User: How can a nanobody grip a site where greasy side chains sit among polar ones, spread over helix, strand and loop? It has to cover the hydrophobic surface without stranding polar groups away from water. My target is a DUF5615 domain-containing protein from Haliscomenobacteraceae.

Target: MSDIQFYLDEHIPKAVAKGLKQRGIEVFTCVELNSLGFSDVQHLTLAQQNMWVMVTQDNDFLILHAQGFQHTGIVFVTRPLNIGEFIHGLLLVHEILSNEEMIGHVEFL

Starting nanobody: QVQLQESGGGLVQAGGSLRLSCAASGNTFSIYLYGWYRQAPGKEREFVAAIFRNGDAVYADSVKGRFTISRDNAKNTVYLQMNSLKPEDTAVYYCASQNLRYWGQGTQVTVSS

Modelled complex:
Amino acid sequence: MSDIQFYLDEHIPKAVAKGLKQRGIEVFTCVELNSLGFSDVQHLTLAQQNMWVMVTQDNDFLILHAQGFQHTGIVFVTRPLNIGEFIHGLLLVHEILSNEEMIGHVEFL
Amino acid sequence: QVQLQESGGGLVQAGGSLRLSCAASGNTFSIYLYGWYRQAPGKEREFVAAIFRNGDAVYADSVKGRFTISRDNAKNTVYLQMNSLKPEDTAVYYCASQNLRYWGQGTQVTVSS
């Protein structure tokens, strides 16, 4: 059983990544990985190759999921969240679910 | 937990129409999207259509222009209207939420030539 590592969509506030890292959670961002120009498929492929859970607000990732794209987990943000709600929601996902349990799954915030 | 039940399958002539229903019960607040999938004998299950909570819909290329997915939030029911049916549409049709680990028995659609 492995702890979840998150890969954050470019539109997720930097403060969320900082707050999670300060709490010992592994988080990767598009800026850190120089992946800002990636297509949705490229983002999911990068996450799959590293066993990361994609965090996103973009419906295109849900479309890929519904169409059968194999991935290592998606956390989909259904509504605007403030920084605290974001961090709390992701902490809960990290606490309750393992990396293995996220394979092929979508969790909603 | 959420339970999804398909209905409305049957035998229909090529060129005909059929409407499938997917009734949801339980914790339906957890459902952000519904999908229709199908599996023909000897083939893998394939995506047919999906509808998001906001009403946006997506279709497989093979059914675009012939099939319409819709939802009735008051009834917690999703529909698949299938028009201009072809023998290659013959399959067991499944309804699923975004949780693709769980599948019901489905409903058989048979299109005769």

Advisor: Every structure and outcome here is computed, and none is measured. Numbering runs sequentially along each chain, without an antibody scheme.

Initially, binder Y32 lies against target F76, T78 and F108. Along the target's helix, binder F52 covers L62 and I63, binder V58 meets I63, and binder F47 meets A66 and Q67. Binder Y37 hydrogen-bonds to the target's A66 backbone, while binder Q98 and L100 engage target H65. Each mutant of the nanobody is compared with the baseline, the best design so far.

User: What do Y32I and L100T do together?

Advisor: The mutant ranks lower. CDR1 loses its ring against target F76 and F108, and CDR3 gets a shorter, polar residue beside target H65. No reliable binding pose emerges, and neither mutation can be blamed individually.

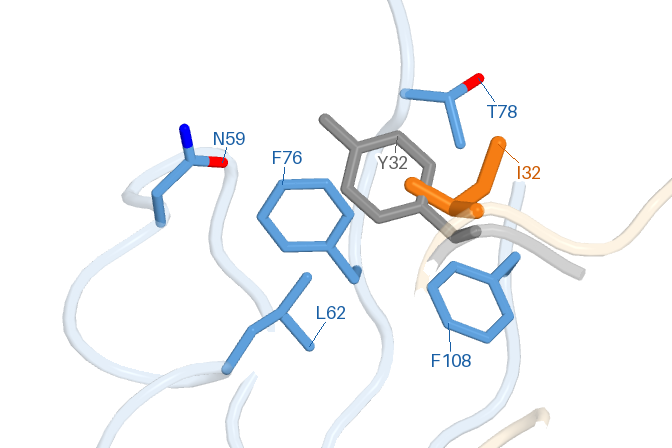
Y32I with target N59, L62, F76, T78 and F108, showing the old side chain in gray, the new in orange and the target's residues in blue. Here and below, any dashes link polar atoms that lie close in one sampled model; the description keeps to bonds found in a majority of the models.

User: And R101Q?

Advisor: Predicted affinity is lower. This CDR3 arginine hydrogen-bonds to the backbone of target E101. Shorter, neutral glutamine may not reach, though the mutant's placement is uncertain.

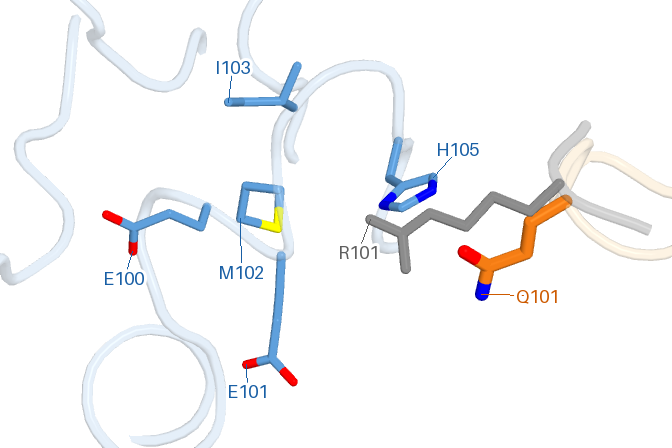
R101Q with target E100, E101, M102, I103 and H105.

User: What about L33M in CDR1?

Advisor: It scores below the baseline. Leucine only grazes target L62 and A66, yet methionine leaves the docking unresolved. Such light contacts do not explain the loss.

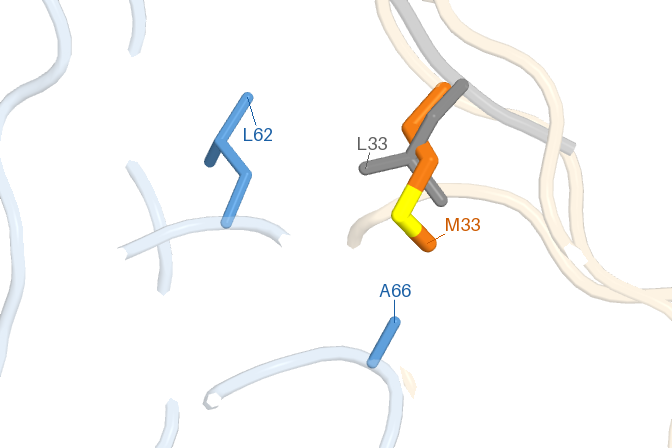
L33M beside target L62 and A66.

User: How does N54D with A57T fare?

Advisor: The ranking is essentially unchanged, so the starting design stays. In CDR2, residue 54 just brushes target N59 as either amide or acid, and residue 57 has no lasting target contact before or after.

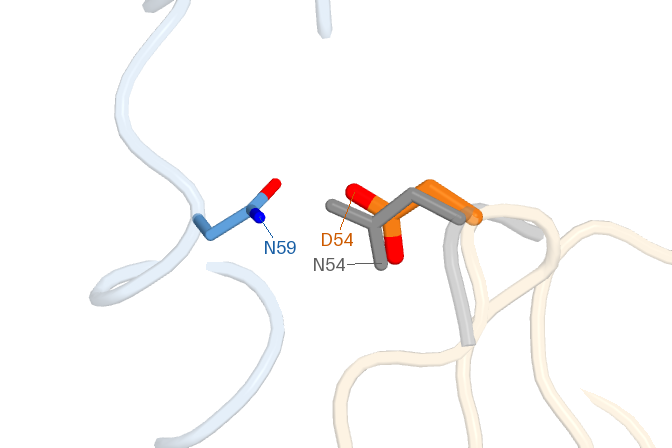
N54D near target N59.

User: What happens with V58Y?

Advisor: The modelled interface improves, and this becomes the baseline. Both residues rest on target I63 from CDR2. Tyrosine's broad ring plausibly covers that hydrophobic side chain more fully than valine can.

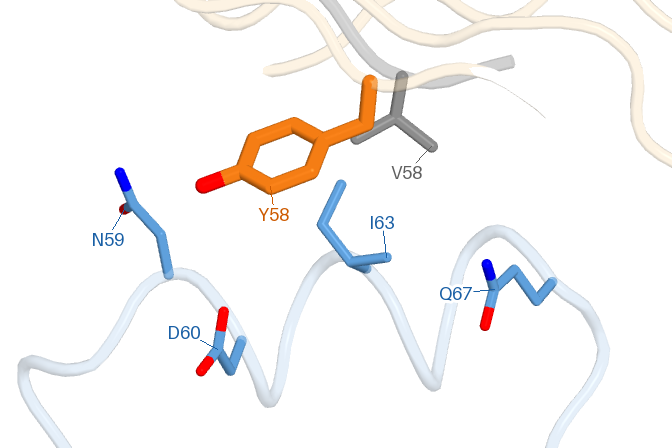
V58Y with target N59, D60, I63 and Q67.

User: And L33P?

Advisor: It ranks far lower. Leucine's glancing contact with target L62 and A66 gives way to no dependable pose. Proline restricts the backbone and removes its amide hydrogen, which could distort CDR1 beside binder Y32.

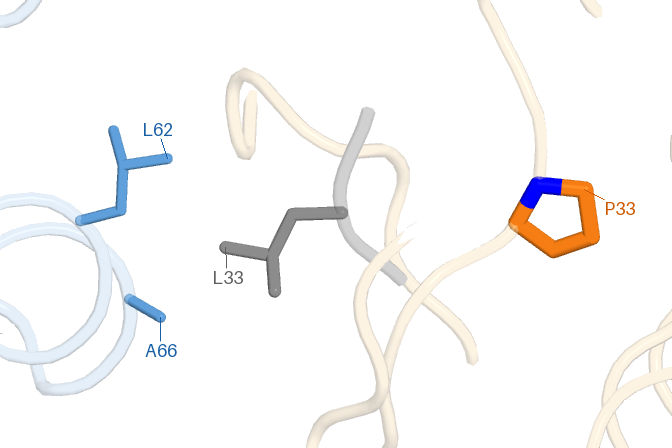
L33P laid onto the baseline's pose, with target L62 and A66.

User: What about D56N plus Y58F?

Advisor: The pair scores below the baseline. Binder residue 56 loses its faint contact with target N59, while F58 keeps target I63 and adds Q67. The missing charge or the missing hydroxyl could be responsible, but this mutant cannot separate them.

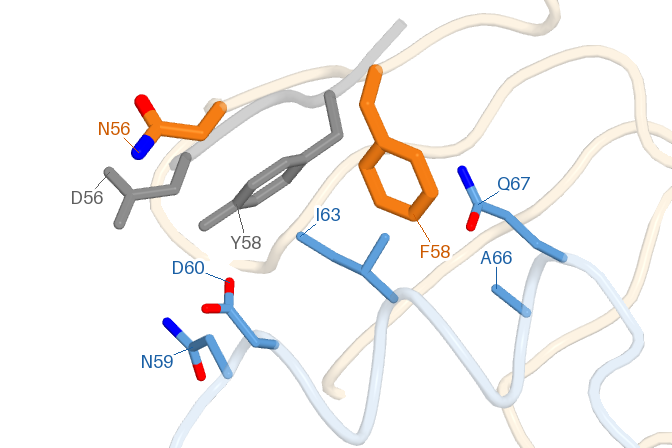
Y58F and D56N with target N59, D60, I63, A66 and Q67.

User: How does Y58I compare?

Advisor: Predicted affinity is much lower. With the ring on target I63 gone, the binder cannot be placed with confidence. Isoleucine's branched shape may be a poor substitute for a flat face.

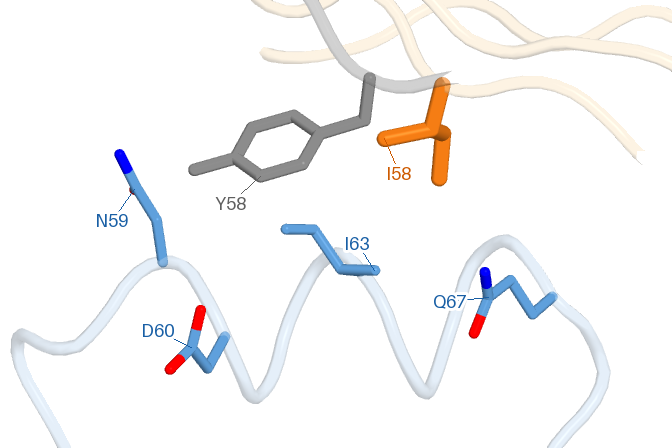
Y58I with target N59, D60, I63 and Q67.

User: And Y58L?

Advisor: This also ranks far lower, with no trustworthy pose. Valine, isoleucine and leucine all trail tyrosine, suggesting that covering target I63 takes aromatic shape or reach as well as hydrophobicity.

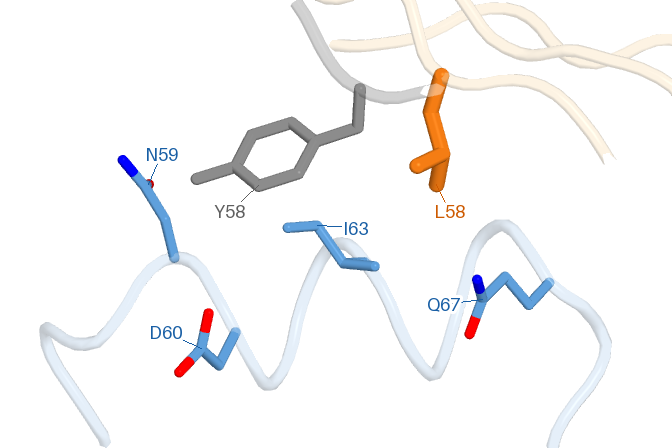
Y58L with target N59, D60, I63 and Q67.

User: What does Y32K do?

Advisor: The modelled interface deteriorates sharply. In this baseline, tyrosine nestles among target L62, F76, T78 and F108. Lysine gives no settled pose, perhaps because burying a charge in that largely nonpolar patch is costly.

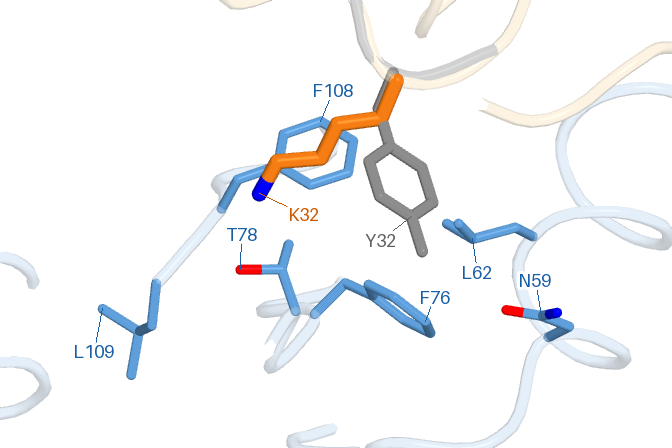
Y32K laid onto the baseline's pose, with target N59, L62, F76, T78, F108 and L109.

User: What about D56Y with Q98E?

Advisor: Predicted affinity is higher, and both mutations join Y58 in the baseline. Where aspartate skims target N59, tyrosine packs against it, probably offering the amide a broader surface. In CDR3, E98 keeps glutamine's backbone hydrogen bond to target H65 and its contact with target F108. The visible change is at 56, but this pair alone cannot assign credit.

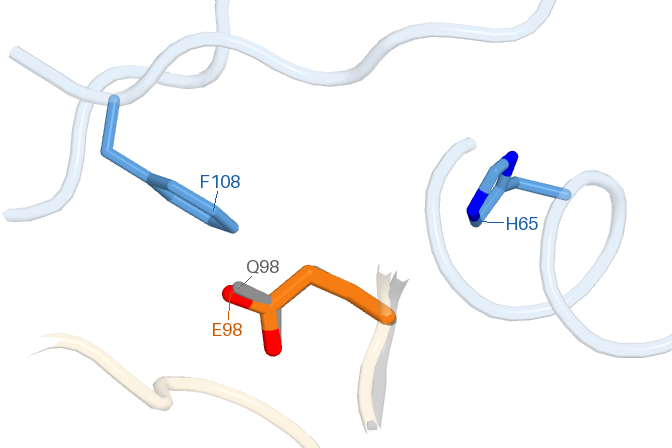
Q98E with target H65 and F108.

User: How does L33M fare on this baseline?

Advisor: It scores far below it. Leucine now sits against target L62, and methionine again leaves the pose uncertain. A longer, more flexible chain may fit this spot poorly.

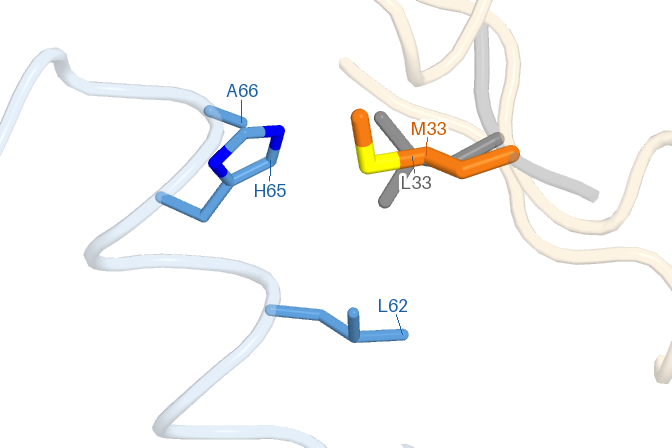
L33M with target L62, H65 and A66.

User: And Y32A with L100E?

Advisor: The mutant ranks much lower, without a convincing pose. Alanine removes the ring from target L62, F76, T78 and F108, while glutamate puts a charge where leucine covers target H65 and A66. Either could hurt.

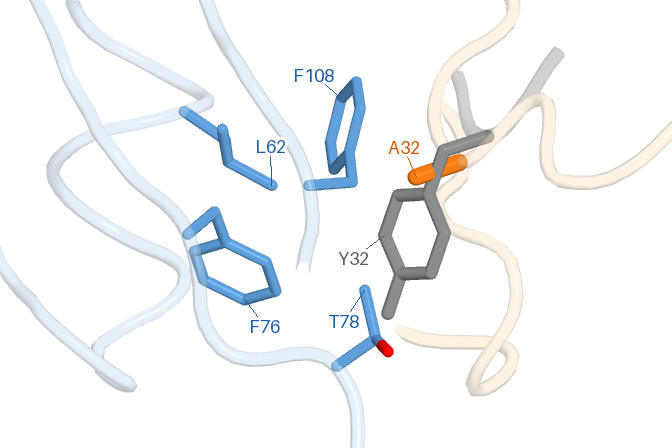
Y32A with target L62, F76, T78 and F108.

User: What happens with the reversal Y56D?

Advisor: Predicted affinity is far lower. Tyrosine's packing against target N59 disappears, and aspartate finds no stable partner. Because binder E98 stays, this isolates Y56 as important in the current baseline.

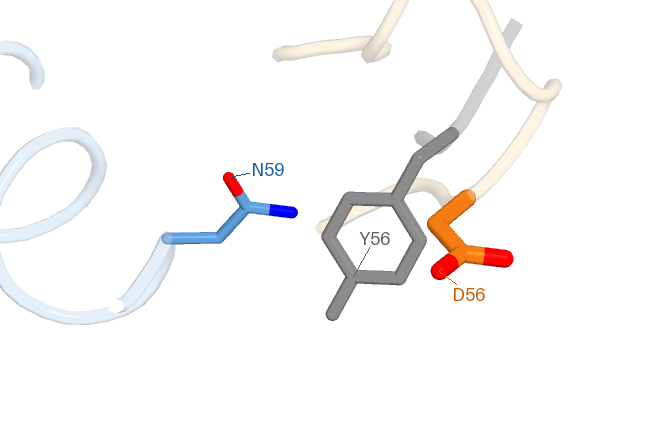
Y56D beside target N59.

User: What about A57T alone?

Advisor: It ranks higher and is carried forward. Neither residue touches the target consistently, but binder L33 gains contact with target A66, and binder Y56 with target I63. Threonine may adjust how the loops sit. Its earlier pairing with N54D is neutral, so the benefit may depend on the flanking tyrosines, or N54D may mask it.

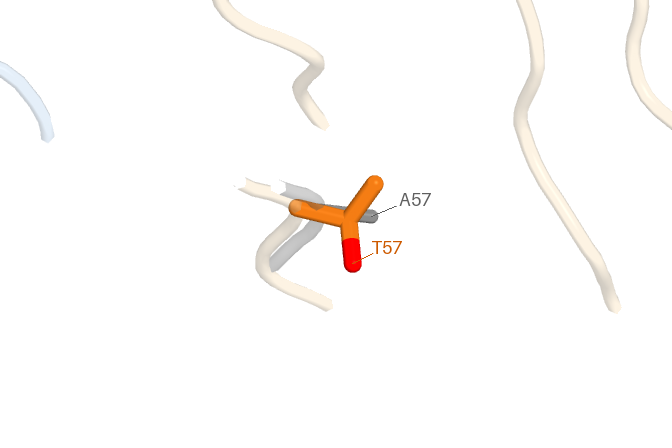
A57T, with no target residue close enough to draw.

User: And Y32M?

Advisor: The modelled interface deteriorates greatly. Methionine still reaches target T78 and F108 but loses L62 and F76, suggesting that a slender chain cannot span the patch as the ring does.

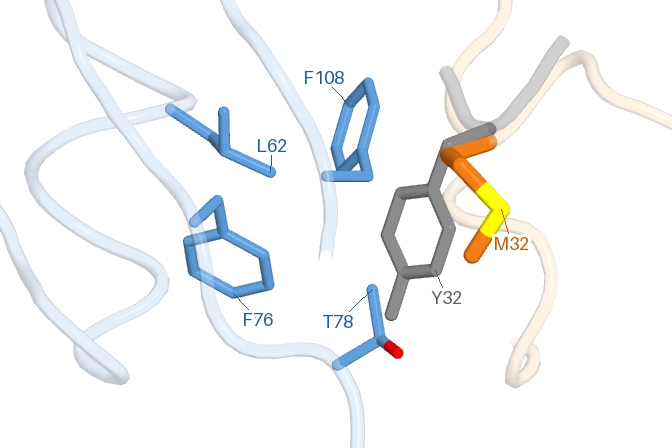
Y32M with target L62, F76, T78 and F108.

User: Which design is best overall?

Advisor: The one carrying D56Y, A57T, V58Y and Q98E. It ranks far above the start, and its interface is confidently predicted.

Final nanobody: QVQLQESGGGLVQAGGSLRLSCAASGNTFSIYLYGWYRQAPGKEREFVAAIFRNGYTYYADSVKGRFTISRDNAKNTVYLQMNSLKPEDTAVYYCASENLRYWGQGTQVTVSS

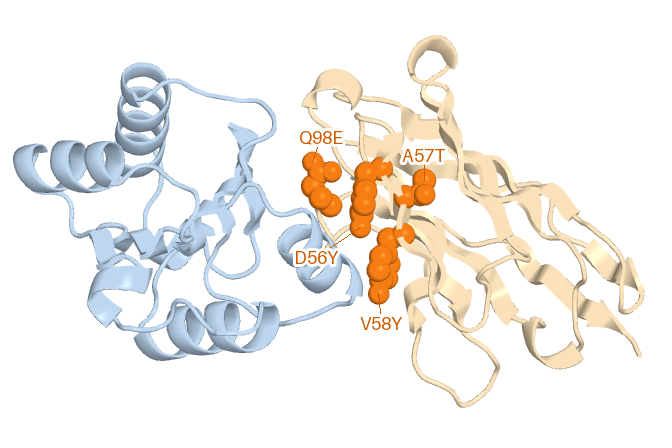
The whole final complex, with the target pale blue, the binder pale orange and side chains that differ from the start as orange spheres.

User: So what does this target want from a binder?

Advisor: The predictions favor aromatic coverage of two neighboring surfaces. Binder Y32 spans target L62, F76, T78 and F108, while binder F52, Y56 and Y58 together cover the target's helix around N59, L62 and I63. Leucine suits binder position 33, and threonine at 57 seems to help indirectly.

Binder Y37, F47, E98 and L100 add packing and backbone hydrogen bonds around target H65, A66 and Q67, though their individual preferences are not established.

The changes to avoid, by these predictions, are aliphatic or charged replacements at binder 32, branched aliphatics at 58, aspartate at 56, and methionine or proline at 33.